# Mutating a nanobody against a DUF433 protein

The target is a bacterial DUF433 domain-containing protein.

Target sequence: MTPSLNGQALIIRNERGLTISGTRITLYDVMDYMSAQYPPKFIQELFELTEEQIKAALAYIETNRDTVEAEYQIVLKEAEELRRHYEEKNRDLIARLAAQPPKPGQEAVRAKLQAAKAKFESRS

Starting nanobody, numbered sequentially rather than by an antibody scheme: QLQLVESGGGLVQAGGSMRLSCAASGTISRMIVGWHRQAPGKQRELVAKIILSHPYYDDSVKGRFTISRDNTKNTVYLQMNSLKVEDTAVYYCAARTSIRSPPDYWGQGTQVTVSS

In silico complex, binder last:
């Protein structure tokens, strides 16, 4: 059952998944803190939710536990995959930037940065 | 967009104290702010983080380091006491809005060197 206010559902599904209407907060965001055993009052304060909003989120999760939990596990898996990709891309980007020739007009600045970097690395 | 600038690093004697500051160019009051460190040849590691007023610490610094925030100044602090040589590292401030995402913003880092 989806709680509503003035005929509008408080929990909706959009491109982010199950979301608290009028916010960018998903039920998976709420579950991140529920699983870490933070009380509802902390979650409410953190996300600046009304009492109606946090109550609706918790009620929806409890009523639809199996579905919401399954979706949450997918979200966690996707977040971990994204974290690994970001780490690989960041390392690759740093390597590519270090290999690029200096842009015109930046040769002196880049030389100063490389000299400073080499001096720093040799001391520590 | 959001810029983070660390300050307060330097050289300190073992057993000494130092306070790092992370100043933000905008509001960070509801962001998850953390201090990470990277020693030469090692992977970057989380040292402490703060969510609203609730701190978390890595076991290696618990009892010695204290993270705090001043939302009126958009600044997060790391008070480091009883410093050890193994605390020597570049310390980075990082901020994110979701605990499931990598940090969205990183500072440039500040060097902390602890001499014996």
């Amino acid at each position: 059952m989806t709680p509503s206010l003035n005929g509008q559902a408080l929990i909706i599904r959009n491109e982010r998944g199950l979301t608290i209407s009028g916010t960018r907060i998903t039920l998976y965001d709420v579950m991140d803190y529920m699983s870490a055993q933070y009380p509802p009052k902390f979650i409410q304060e953190l996300f600046e939710l009304t009492e109606e909003q946090i109550k609706a989120a918790l009620a929806y999760i409890e009523t639809n536990r199996d579905t919401v939990e399954a979706e949450y596990q997918i979200v966690l898996k996707e977040a971990e995959e994204l974290r690994r990709h970001y780490e690989e891309k960041n390392r690759d980007l740093i390597a590519r930037l270090a290999a690029q020739p200096p842009k015109p007009g930046q040769e002196a600045v880049r030389a100063k940065l490389q000299a400073a970097k080499a001096k720093f690395e040799s001391r520590s | 967009q959001l810029q983070l600038v660390e300050s307060g690093g330097g050289l300190v004697q073992a057993g000494g104290s130092m306070r790092l500051s992370c100043a933000a160019s905008g509001t960070i009051s509801r962001m998850i702010v953390g201090w990470h460190r990277q020693a030469p040849g090692k992977q970057r590691e989380l040292v402490a983080k703060i969510i609203l007023s609730h701190p978390y610490y890595d076991d290696s610094v618990k009892g010695r380091f204290t993270i705090s925030r001043d939302n009126t100044k958009n600044t997060v602090y790391l008070q480091m006491n009883s410093l050890k040589v193994e605390d020597t590292a570049v310390y980075y401030c990082a901020a994110r809005t979701s605990i499931r995402s990598p940090p969205d913003y990183w500072g440039q880092g500040t060097q902390v060197t602890v001499s014996s």

All structures and outcomes here are predictions, and none has been tested by experiment.

## 1. H54Y

The binder's H54, in CDR2, rests against target F42. What does a larger aromatic ring do here?

Result: The design ranks about level with the start, which remains the running best. The pose shifts and Y54 reaches target Y38 and P39 as well as F42, but the wider contact brings no clear gain.

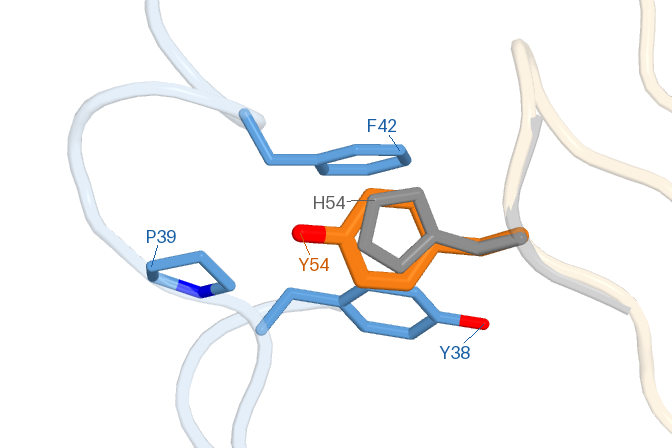
H54Y, with the old side chain in gray, the new one in orange, and target Y38, P39 and F42 in blue. These views use one predicted model apiece and draw its polar contacts as dashes; the discussion ignores those that don't recur across predictions.

## 2. I51V

In CDR2, the binder's I51 sits against target Y33, F42 and L46. Does trimming one methyl group matter?

Result: The mutation is expected to hurt, so I51 stays. No reliable pose emerges, perhaps because valine fills this hydrophobic patch less well in the starting design.

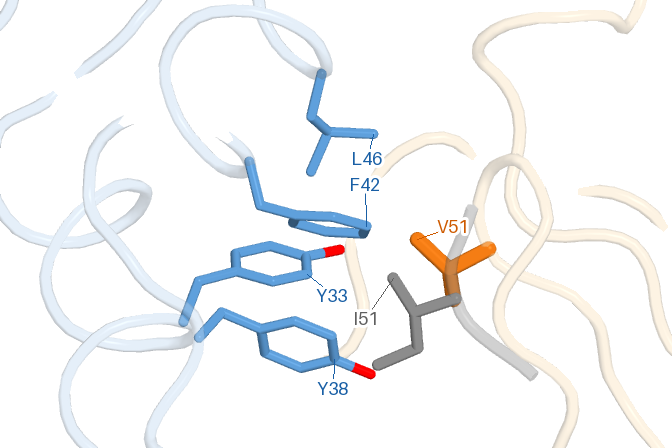
I51V beside target Y33, Y38, F42 and L46.

## 3. S98G

The binder's S98, in CDR3, makes no lasting contact with the target. What happens when it becomes a flexible glycine?

Result: The ranking is essentially unchanged, and S98 stays. Glycine finds no steady partner either, although the pose moves and binder R30 gains a hydrogen bond to the backbone of target E45.

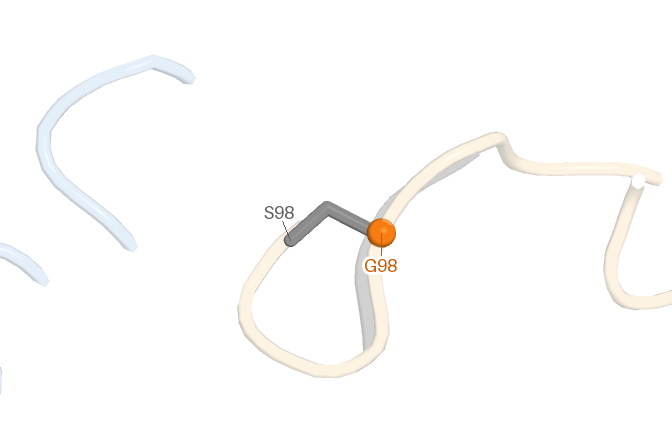
S98G, with no target residue close enough to draw.

## 4. P102Y

The binder's P102, in CDR3, lies against target Y86. How does tyrosine compare?

Result: The two rank about equally, so proline remains. Y102 touches target Y86 and E87, and binder R30 again bonds to the target's E45 backbone. Extra bulk seems tolerated here but unrewarded.

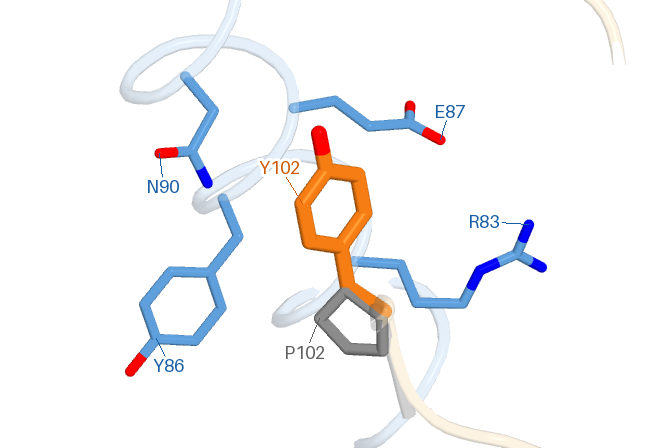
P102Y near target R83, Y86, E87 and N90.

## 5. R100E

The binder's R100, in CDR3, forms salt bridges with target D29 and D32 and leans on V75 and L76, while its backbone bonds to target R83. What follows from reversing its charge?

Result: The design ranks far lower and is dropped. It has no dependable pose, probably because glutamate loses the salt bridges and would face acids that repel it.

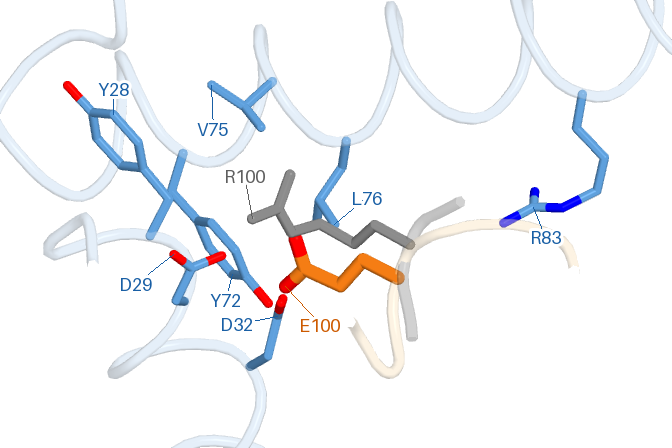
R100E laid onto the earlier pose, near target D29, D32, V75, L76 and R83.

## 6. Y56R

In CDR2, the binder's Y56 hydrogen-bonds to target Y38. How does a long, positive arginine fare in its place?

Result: Y56R is expected to help, and this design becomes the running best. R56 lies against target Y38 and bonds to the backbone of A36, so its reach and hydrogen-bond donors plausibly suit this helix end. Binder I51 and I99 also gain contact with target Y38 and Y33, respectively, and binder R30 bonds to the target's E45 backbone.

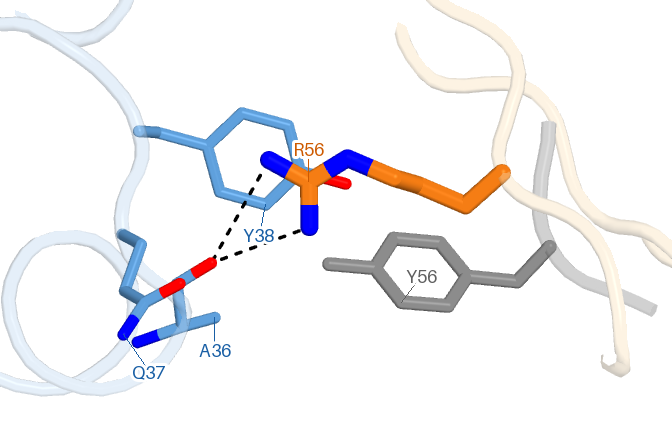
Y56R beside target A36, Q37 and Y38.

## 7. L52P

The binder's L52, in CDR2, nestles against target F42, E45 and L46. What does proline do at this position?

Result: It is expected to hurt badly, and L52 is retained. The binder cannot be placed with confidence. Proline may both remove hydrophobic contact and distort the loop.

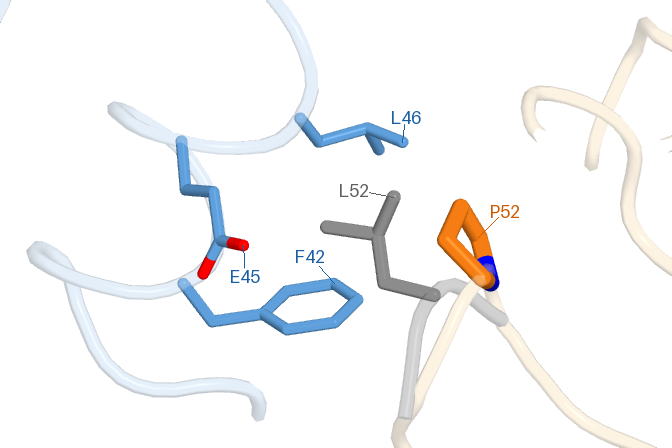
L52P laid onto the earlier pose, near target F42, E45 and L46.

## 8. H54Y/I99P

The binder's H54 touches target F42, while its I99, in CDR3, touches target D32 and Y33. What comes of changing both?

Result: The pair ranks higher, and both mutations enter the running best. In a shifted pose, Y54 meets target Y38 and F42, while P99 keeps isoleucine's partners. Binder I51 loses target Y38, and binder R56 loses its bond to target A36. H54Y alone makes little difference in the starting design, so loop stiffening by proline may contribute, but neither mutation is isolated here.

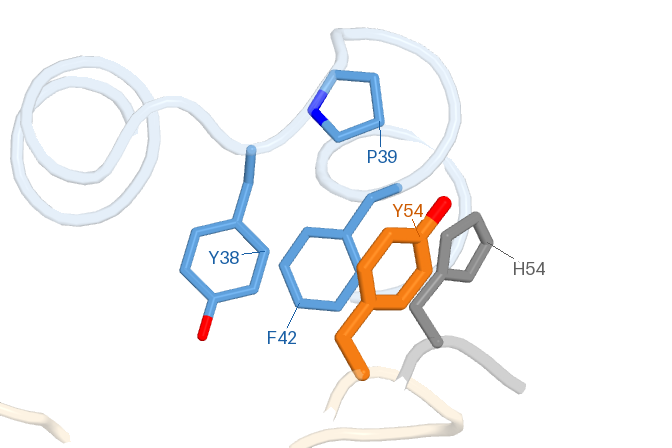
H54Y beside target Y38, P39 and F42.

## 9. P102M

In the running best, binder P102 rests on target R83. Does a flexible, hydrophobic methionine change anything?

Result: The ranking holds about steady, and P102 stays. The pose shifts and M102 spans target L82, R83 and Y86. As with tyrosine, broader contact offers no predicted advantage.

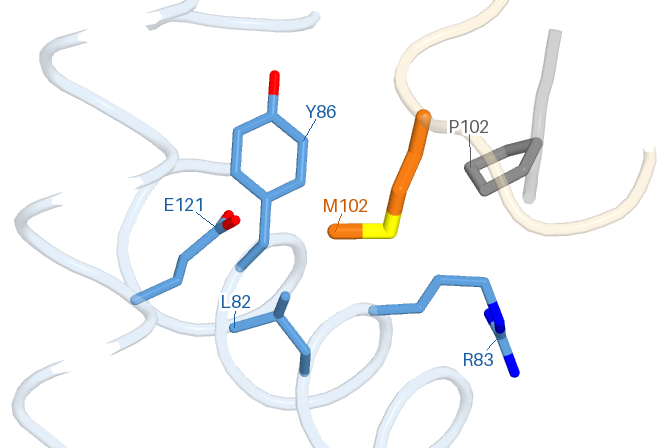
P102M near target L82, R83, Y86 and E121.

## 10. R30S

The binder's R30, in CDR1, hydrogen-bonds to the backbone of target E45 and L46 and lies against E48. What is the effect of a small, polar serine?

Result: This design ranks far lower and is set aside. The pose moves and S30 has no stable contact, suggesting that serine is too short to reach the target's backbone.

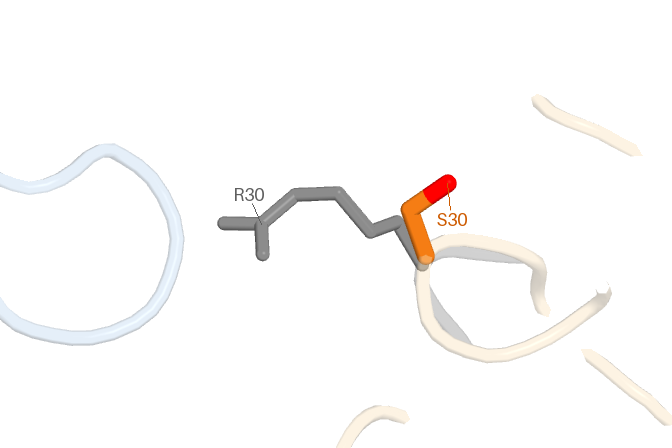
R30S, with no target residue close enough to draw.

## 11. R100G

Binder R100 still pairs with target D29 and D32 and touches V75 and L76. What if its side chain is removed?

Result: The mutation is expected to hurt greatly, so R100 stays. No trustworthy pose is found. Since glycine adds no repelling charge, arginine's own contacts appear to matter, though a looser loop could also contribute.

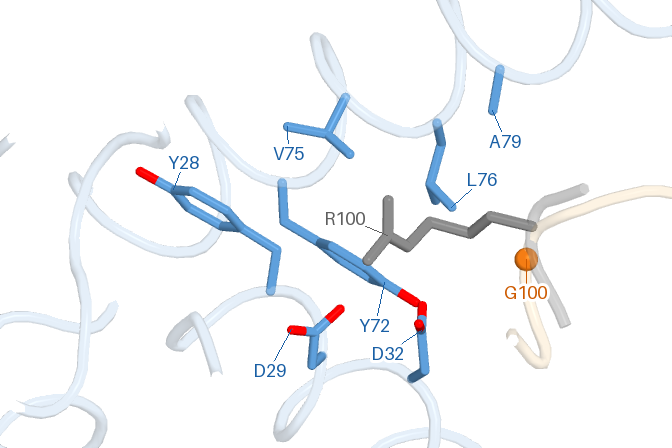
R100G laid onto the earlier pose, near target D29, D32, V75, L76 and A79.

## 12. R30G

Binder R30 holds the backbone of target E45 and L46 and touches E48. How does glycine fare here?

Result: It ranks lower than the running best, and arginine is kept. In a shifted pose, G30 only grazes target L46. Lost reach is again the likely cause, but the contacts do not explain why serine costs more.

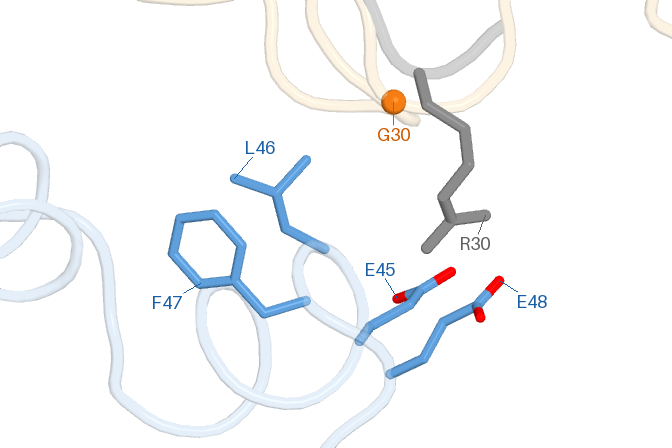
R30G near target E45, L46, F47 and E48.

## 13. P103I

The binder's P103, in CDR3, has no steady partner on the target. Does swapping it for isoleucine matter?

Result: The design ranks higher and becomes the running best. I103 also stays off the target, but binder R56 regains its bond to target A36, and binder P102 meets target L82. Meanwhile, binder I51 loses target L46, and binder R96 nears the like-charged target R83. The benefit is probably indirect, through the shape of the loop.

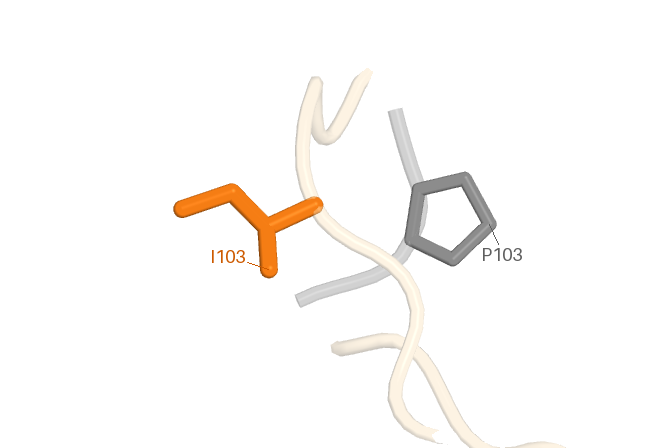
P103I, with no target residue close enough to draw.

## 14. S101Y

In CDR3, the binder's S101 just brushes target R83. What does a bulky tyrosine do there?

Result: It is expected to hurt, and S101 remains. Y101 makes no lasting contact, although binder I51 regains target L46. The contacts leave the drop unexplained, but the loop may accommodate a small residue more easily.

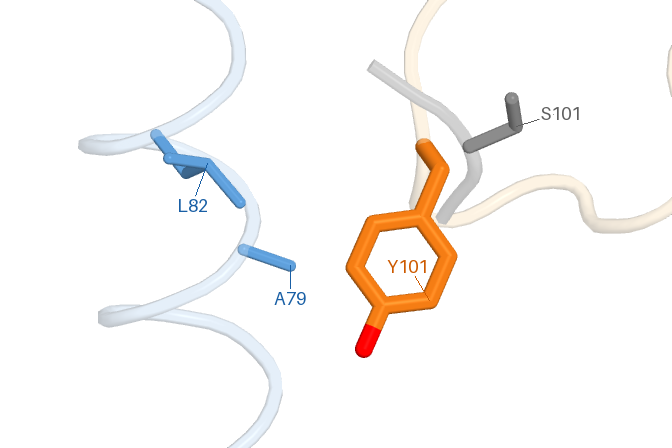
S101Y near target A79 and L82.

## 15. I51V/P99I

Binder I51 now touches target Y38 and F42. Binder P99 lies on target D32 and Y33, with its backbone bonded to target R83. What happens when the first shrinks and the second reverts?

Result: The design ranks about the same, and neither mutation is kept. V51 retains only target F42, while I99 keeps target D32 and Y33 and moves its backbone bond to Y33. In the binder's framework, Y92 meets target K119 and R44 nears the like-charged target R123. Valine's earlier cost is not apparent, so it may depend on the surrounding sequence or be offset by P99I.

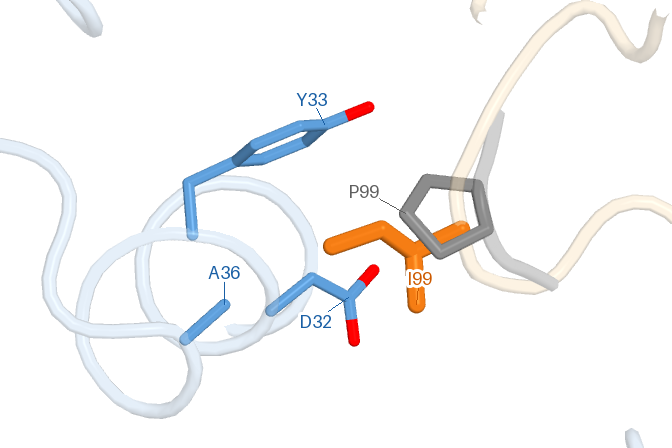
P99I beside target D32, Y33 and A36.

## 16. R56Q

Binder R56 bonds to the backbone of target A36 and lies against Y38. How does a neutral, polar glutamine compare?

Result: Glutamine ranks lower, so R56 stays. Q56 only skims target Y38 and lacks the backbone bond, which suggests that arginine's length and flat, charged tip matter.

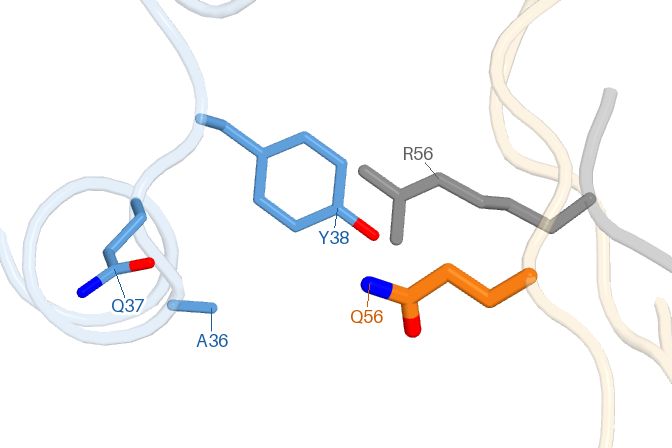
R56Q beside target A36, Q37 and Y38.

## The final design and what the target wants

The best design overall carries H54Y/Y56R/I99P/P103I. It ranks far higher than the start, and its interface is predicted with confidence.

Final sequence: QLQLVESGGGLVQAGGSMRLSCAASGTISRMIVGWHRQAPGKQRELVAKIILSYPRYDDSVKGRFTISRDNTKNTVYLQMNSLKVEDTAVYYCAARTSPRSPIDYWGQGTQVTVSS

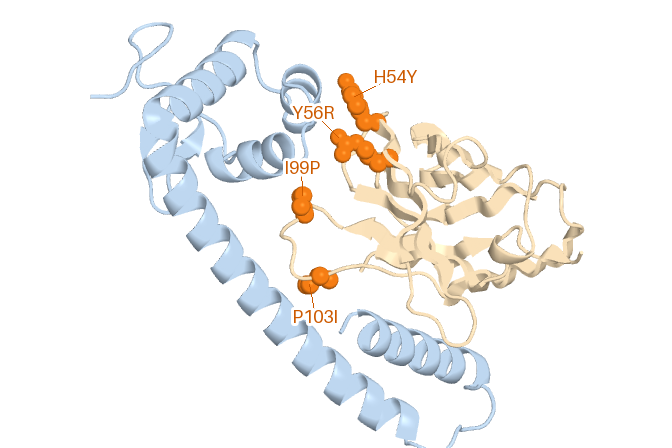
The final complex, with the target in pale blue, the binder in pale orange and the mutated side chains as orange spheres.

The predictions favor arginine at binder positions 30, 56 and 100. R30 reaches the backbone of target E45 and L46 and forms a salt bridge with E48. R56 bonds to the backbone of target A36 and rests on Y38. R100 pairs with target D29 and D32 while lying along V75, L76 and A79.

They also favor hydrophobic CDR2 side chains around target F42, supplied by binder I51, L52 and Y54. Y54 is favored together with binder P99, which sits on target D32 and Y33. Isoleucine is preferred to proline at binder position 103 despite making no steady contact.

The binder changes to avoid are an acid or glycine at 100, very small residues at 30, proline at 52, glutamine at 56 and tyrosine at 101. Valine at 51 is a risk that seems to depend on context, and larger residues at 102 add contact without a predicted gain.